# A nanobody against the methyltransferase TylF

The starting design was a nanobody (VHH) set against a largely helical face of TylF, a bacterial macrocin O-methyltransferase.

Target: MNTFDGFKKSNSDINIEKKIAEHIETYSISKLDVLKHYAVLSRRQWFKRMLAHIELFKMTLDVPGDIAELGVFRGTGLMTWANLLESYCIGDRTKIVWGFDNWKGFTSFETEDGLENKNAQKEIGGFNPEAYYKELVDAIEIFDQDRFIPNKPRIKLQDGQIEEIIPQFIKENPGVRFSLIHFDCDLYTPTKIALKYLYPLLSRGGIMLFDEYGIHDWPGETKAVDEFLDEHQNLKLRKFSWTNSPAAYLVK

Starting binder: QVQLVESGGGLVQSGDSLRLSCTASGRISDLLVVGWYRQAPGKRRELVADIFNSGLLMYADSVKGRFTISRDNTKDTVYLQMNSLKPEDTAVYYCNALKEDASGDYWGKGTQVTVSS

Computed backbone of the complex, before any changes:
Amino acid sequence: MNTFDGFKKSNSDINIEKKIAEHIETYSISKLDVLKHYAVLSRRQWFKRMLAHIELFKMTLDVPGDIAELGVFRGTGLMTWANLLESYCIGDRTKIVWGFDNWKGFTSFETEDGLENKNAQKEIGGFNPEAYYKELVDAIEIFDQDRFIPNKPRIKLQDGQIEEIIPQFIKENPGVRFSLIHFDCDLYTPTKIALKYLYPLLSRGGIMLFDEYGIHDWPGETKAVDEFLDEHQNLKLRKFSWTNSPAAYLVK
Amino acid sequence: QVQLVESGGGLVQSGDSLRLSCTASGRISDLLVVGWYRQAPGKRRELVADIFNSGLLMYADSVKGRFTISRDNTKDTVYLQMNSLKPEDTAVYYCNALKEDASGDYWGKGTQVTVSS
């Protein structure tokens, strides 16, 4: 998903993941058992990303507002937030995880969004995100059946180009506020629009995190965030010293 | 490369109306959003209004009901009609535009609006 950590995997990454796949086949481990025992074959990068998300979420436990996931894809980030709400905030029925994505994939890039940097795994129309949307919706139904108090939605999806649906969403939901906003959309224009319209709705003490800040193959998010920070000089980017994912976060 | 040229600023009295124009060097229909920002001395530049190519209009709370943004695609121009002007509306007003698949945005040089009491 990102350039050196996700969009195009290194040869050593490909080799390890091949070994994981071969292990599962060699021992005929069922798909459900792989999931149940995920720690046995999970890579440290996957653990560290989860740990960083948990830490950022916990910093928002006393901050009012919903959670926004910008760039949902197959739903790893979205479902992480939803599970954290179910784990730490069972009695708080007011917090919703809003997922924003265009499940049609990327359509085109300008130079700043890395069209000339083909070592990233982004491709125009190169995968079928519509199938991932249905897969995710079905997974959310399973999640809802497993919830302790399942009678109110925890997760709501908004399908469309982020730069188009965010302004409409704000107009349709004038009272919404956020405690946590997760930027995983990589591109300049969606990031620019989301910062413009969502930052004013972020509660004080709330967190924005940026998965793709500083990734040279995908400079669009970095440029939009830098322009935002130039206009908000009281804000500082931070990162955890022990992980590169997320690349950066800030506290309002 | 999109160039934006603002016009229509000036000195007016409280309660007066003024219309700002922002003319683009290219087709305004090719832009995702065109908007107006303002900056008073010593203050941060703030969004006033946006018009999206979809027709969606967004306004800052401080100007809702008084200001109207509109566009004329045949003249490649976006307008800001400012009614019931107040001294706190005094600022330099900037036009801004953003393309859908952009690597940056575009700004005009600004036009001064001064509202005397």

Residues are numbered sequentially along each chain, not by an antibody scheme. All structures and binding changes here were computed, not measured.

The binder's CDR2 covered target P167, I170, K171 and Y197, while its CDR3 ran past target Y188, T189 and K192 toward K223. From the framework, binder Y37 hydrogen-bonded to target K196 and binder R44 to the backbone of target E231. Each variant was made from the best design so far, called the template, and compared with it.

## The CDR2 face and the flanks of CDR3

The first variant was F52D's combination of a ring removed and a ring added: F52→D + L98→F. Binder F52 had rested against target P167, I193 and Y197, and L98 against target Y188, T189, K192 and I193. Predicted affinity was far lower, and the binder could not be placed reliably. A carboxylate in a hydrophobic patch or a ring crowding the leucine's space could each explain this.

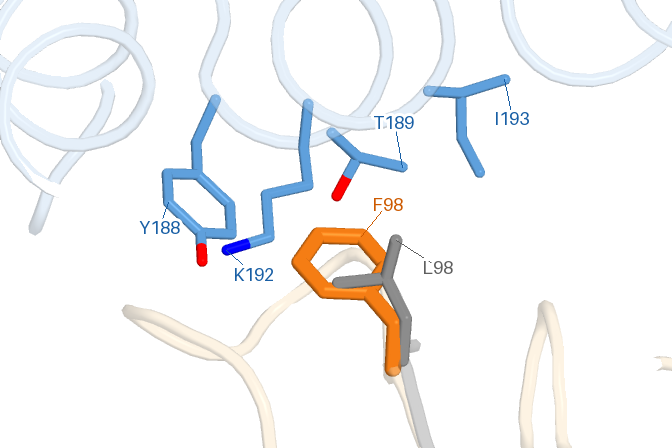
L98→F overlaid on the template's pose beside target Y188, T189, K192 and I193, with the old side chain gray, the new one orange and the target blue. The close-ups each come from a single predicted structure, whose polar contacts are dashed; a bond that most other predictions lack is treated as absent in the text.

Next came L56→R + D105→E. Binder L56 lay across target P167, Q168 and K171; D105 formed a salt bridge with target K192 and a backbone hydrogen bond to Y188. The pair was predicted to be strongly deleterious, leaving no dependable pose. Arginine may have been repelled by K171, or the longer acid may have fitted poorly between target K192 and E227.

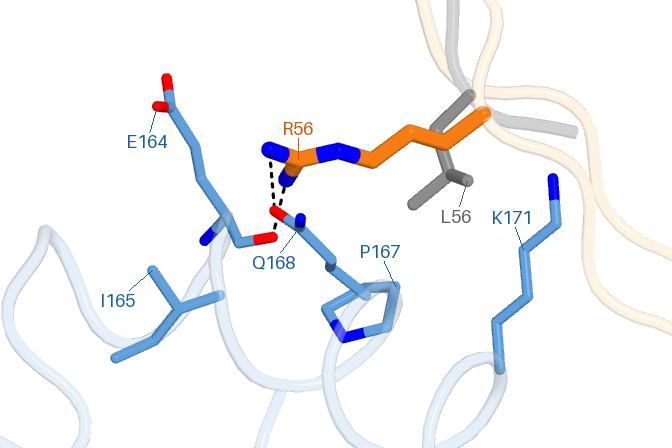
L56→R near target E164, P167, Q168 and K171.

In D50→N + S103→R, binder D50 had been salt-bridged to target K196 and hydrogen-bonded to Y197, while S103 bonded through its backbone to target K223. This came out far behind in the prediction, with the placement uncertain. Asparagine cannot balance the lysine's charge, which was a plausible cause.

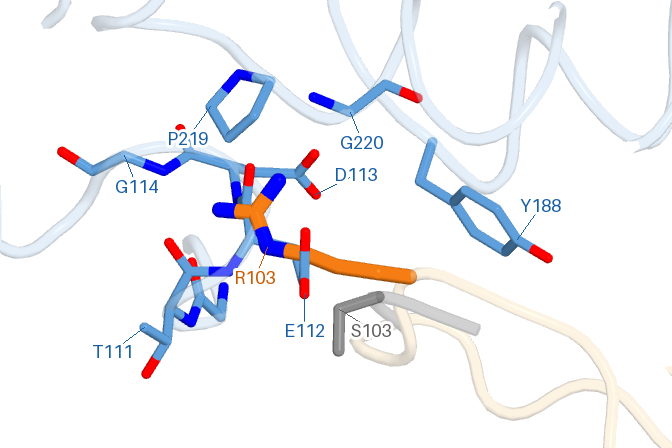
S103→R overlaid on the template's pose near target E112, Y188 and P219.

L56→G + G104→S changed the binder leucine covering target P167, Q168 and K171, and a glycine that grazed target Y188 and K223. The modelled interface deteriorated. S104 gained a hydrogen bond to K223, but G56 only brushed K171, and the lost nonpolar cover probably outweighed the new bond.

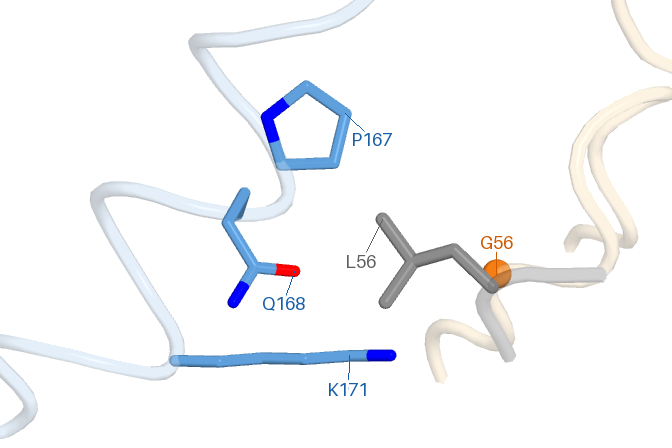
L56→G beside target P167, Q168 and K171.

L56→Y + G104→L enlarged the same two binder residues, beside target P167 and Y188 respectively. Predicted affinity fell sharply. No trustworthy pose emerged, so there were no contacts to explain the loss.

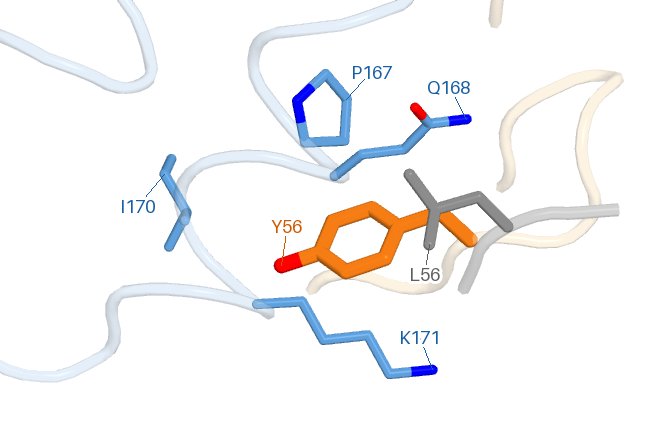
L56→Y beside target P167, Q168, I170 and K171.

The tyrosine returned in L56→Y + S103→W, this time with a replacement for the binder serine whose backbone bonded to target K223. The variant came out behind in the prediction. Y56 kept the leucine's partners, and W103 lay against target E112, P219, G220 and K223, but the backbone bond was gone, as was binder L47's contact with target Y197. The added aromatic surface apparently did not compensate.

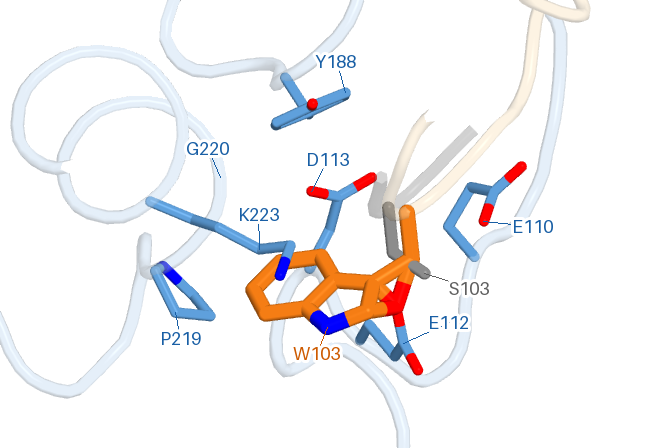
S103→W among target E112, Y188, P219, G220 and K223.

## CDR3 beside target Y188 and K223

L57→I + G104→L altered a CDR2 residue whose backbone bonded to target K171, along with the glycine skimming target Y188 and K223. It was predicted to be beneficial, and became the template. Both positions kept much the same contacts, and binder D105 settled more closely against target K192. Replacing a flexible glycine or adding a β-branched residue may have steadied the loops. Evidently L104 was not harmful in every setting.

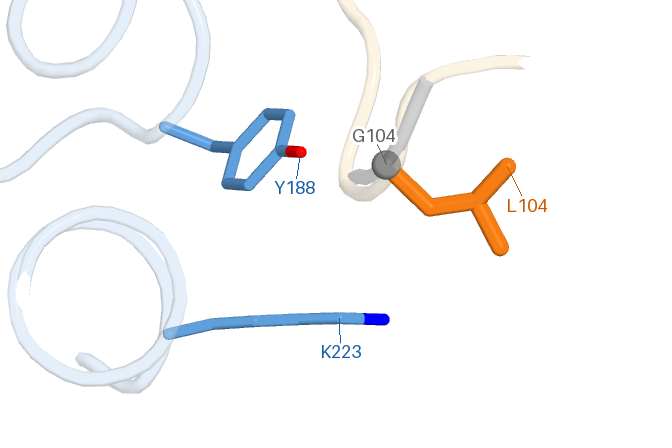
G104→L beside target Y188 and K223.

On this background came S103→R + L104→M, at the binder serine bonded to target K223 and the leucine lightly touching target Y188 and K223. The modelled interface improved, and both edits were carried forward. R103 lost the backbone bond and only grazed target Y188, P219 and K223, while M104 behaved like the leucine, so the contacts did not explain the gain. The result did point to D50→N as the likelier culprit in the earlier pairing with R103.

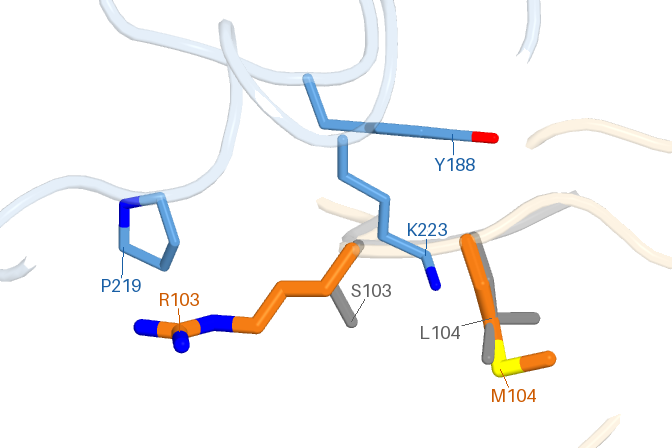
S103→R + L104→M near target Y188, P219 and K223.

## CDR3 around target T189, E163 and E164

In E100→R + R103→K, binder E100 had hydrogen-bonded to target Q161 and, by its backbone, to T189, while sitting near the like charges of target E163 and E164. R103 had made only glancing contacts. Predicted affinity was higher, making this the new template. R100 kept the hydrogen bonds and formed salt bridges with both glutamates, and K103 restored the backbone bond to target K223. Relief of charge repulsion was a likely contributor, though neither edit was tested alone.

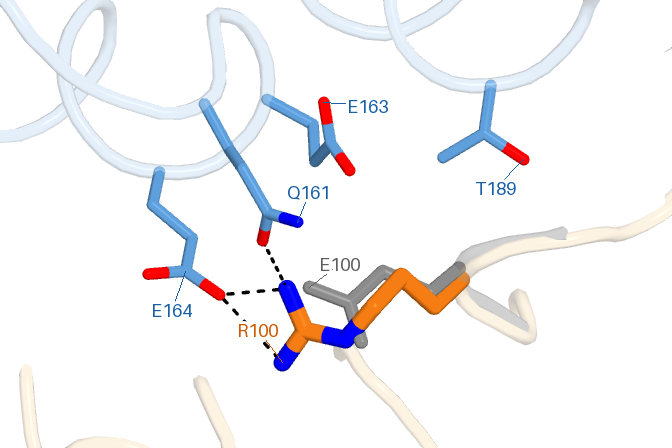
E100→R beside target Q161, E163, E164 and T189.

L98→S + D101→K replaced the binder leucine nestled among target Y188, T189, K192 and I193, and an aspartate at the edge of target T189. The prediction put it behind. S98 hydrogen-bonded to K192, K101 found no stable partner, and binder F52 lost touch with I193. A small polar residue probably left this nonpolar surface poorly covered.

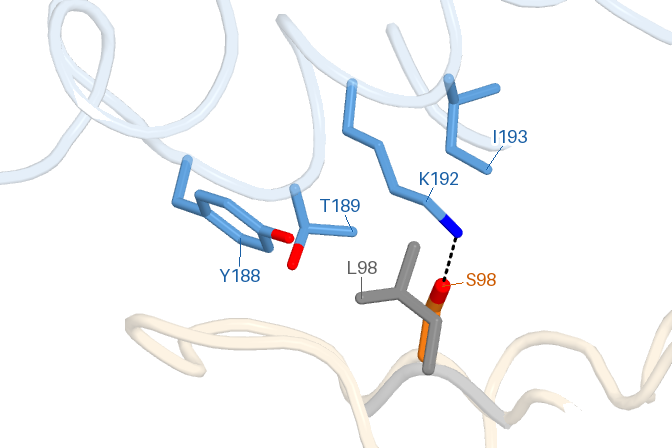
L98→S beside target Y188, T189, K192 and I193.

D101→H + M104→I involved two peripheral binder residues, one grazing target T189 and the other target Y188 and K223. It was predicted to be neutral, and the template stayed. H101 bonded to the backbone of target F109 and I104 leaned on K223, but binder R100 lost its salt bridge to target E163. These changes may have cancelled.

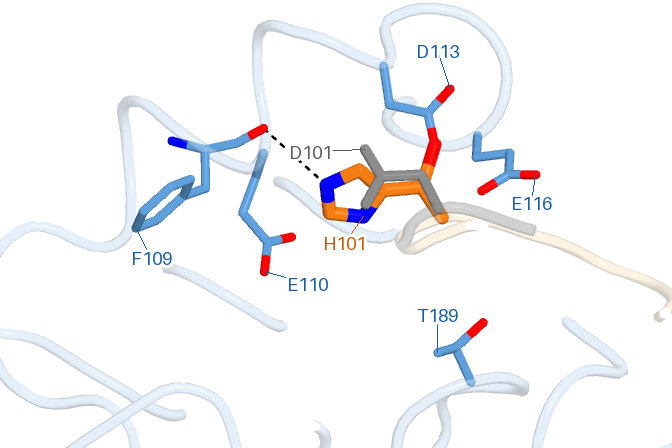
D101→H near target F109, E110 and T189.

## The surface around target K192 and K196

D50→F + K99→H exchanged the binder aspartate paired with target K196 and Y197, and a lysine whose backbone bonded to target T189. Predicted affinity was much lower, and the model found no convincing pose. Histidine could in principle keep a backbone bond, so suspicion again fell on removing the acid opposite K196.

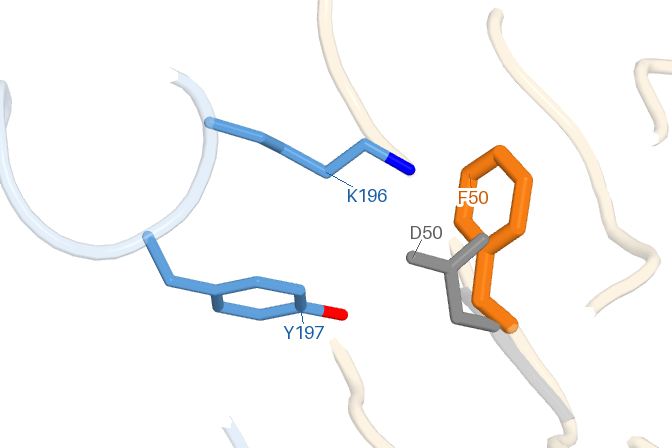
D50→F overlaid on the template's pose beside target K196 and Y197.

L98→K + D101→E revisited the binder leucine against target Y188 and I193 and the aspartate skirting target T189. The pair came out far behind in the prediction, without a reliable placement. The acid swap was conservative, whereas lysine would bring a positive charge into a nonpolar site beside target K192, the more probable problem.

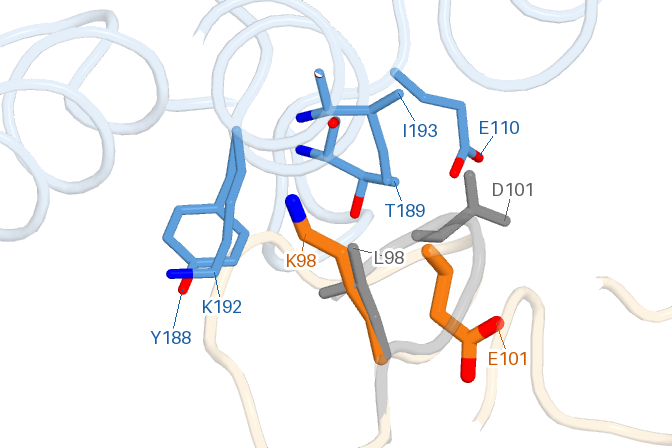
L98→K + D101→E overlaid on the template's pose near target E110, Y188, T189, K192 and I193.

With F52→H + D105→W, the edits fell on the binder ring over target P167, I193 and Y197 and the acid bridging to target K192. The modelled interface deteriorated greatly and the binder shifted. H52 bonded to the backbone of target E163 but left I193; W105 lay against K192 without a salt bridge or the bond to target Y188. Binder Y37, R44 and D50 also lost hydrogen bonds, suggesting that one or both original residues had held the binder in register.

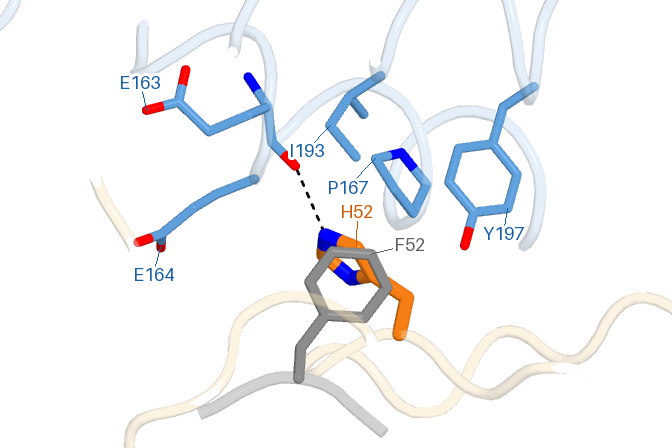
F52→H among target E163, E164, P167, I193 and Y197.

## The tip of CDR3 and the CDR2 edge

In D101→Q + A102→S, both binder residues had brushed target T189, and A102 also target Y188. Predicted affinity was about the same, so the template was kept. Q101 and S102 added faint contacts with target E110 and E112 respectively, while binder R44 lost its bond to target E231 and R100 its bridge to target E163. The loop tip seemed to tolerate change without rewarding it.

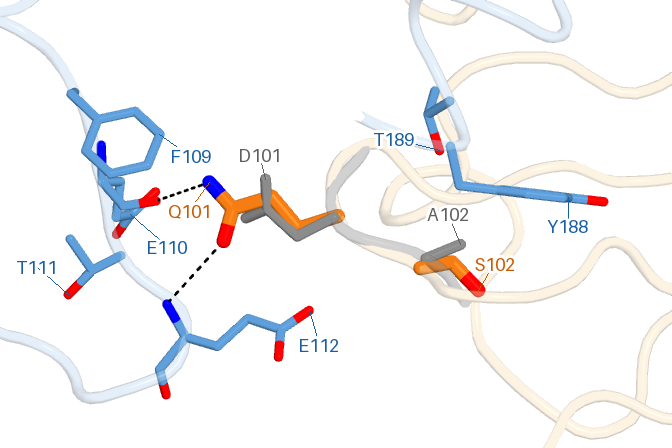
D101→Q + A102→S near target E110, E112, Y188 and T189.

I57→V + R100→F changed the binder residue backbone-bonded to target K171 and the arginine engaging target Q161, E163, E164 and T189. The prediction came out level, and neither edit was adopted. V57 kept its bond, F100 merely rested against E164, and binder L32 gained contact with target I193. The salt bridges thus looked dispensable; removing the original glutamate may have mattered more than adding a positive charge.

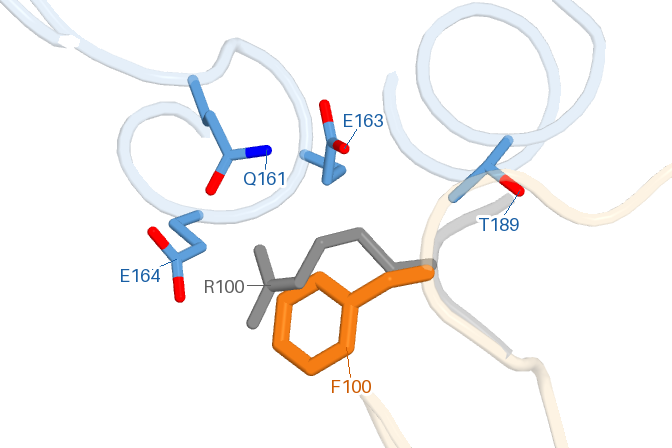
R100→F beside target Q161, E163, E164 and T189.

## What the TylF surface favors

The best design carried L57→I + E100→R + S103→K + G104→M. Its predicted affinity was far higher than that of the start, and its interface was modelled with confidence.

Final binder: QVQLVESGGGLVQSGDSLRLSCTASGRISDLLVVGWYRQAPGKRRELVADIFNSGLIMYADSVKGRFTISRDNTKDTVYLQMNSLKPEDTAVYYCNALKRDAKMDYWGKGTQVTVSS

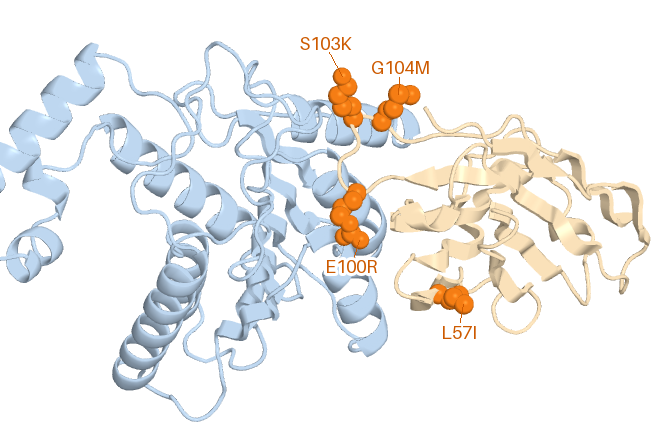
The final complex, with the target pale blue, the binder pale orange and the side chains that differ from the start as orange spheres.

Although edits always came in pairs, the predictions favored a consistent pattern. The center wanted hydrophobic binder residues of the original size: F52 over target P167, I193 and Y197, L98 against target Y188 and I193, and L56 beside target P167 and K171. Binder D50 and D105 supplied short acids for target K196 and K192. Every variant that altered one of these five positions fell behind in the prediction, so charging, shrinking or enlarging the hydrophobic residues, or replacing those acids, is best avoided.

The rim allowed more freedom. The predictions favored a non-acidic residue at binder position 100, facing target E163 and E164, with arginine or phenylalanine both serving. The leading designs had a β-branched residue at 57, a long basic one at 103 and a medium-sized nonpolar one at 104, while the changes tried at 101 and 102 brought no predicted gain. New hydrogen bonds did not appear to make up for lost hydrophobic cover at the center.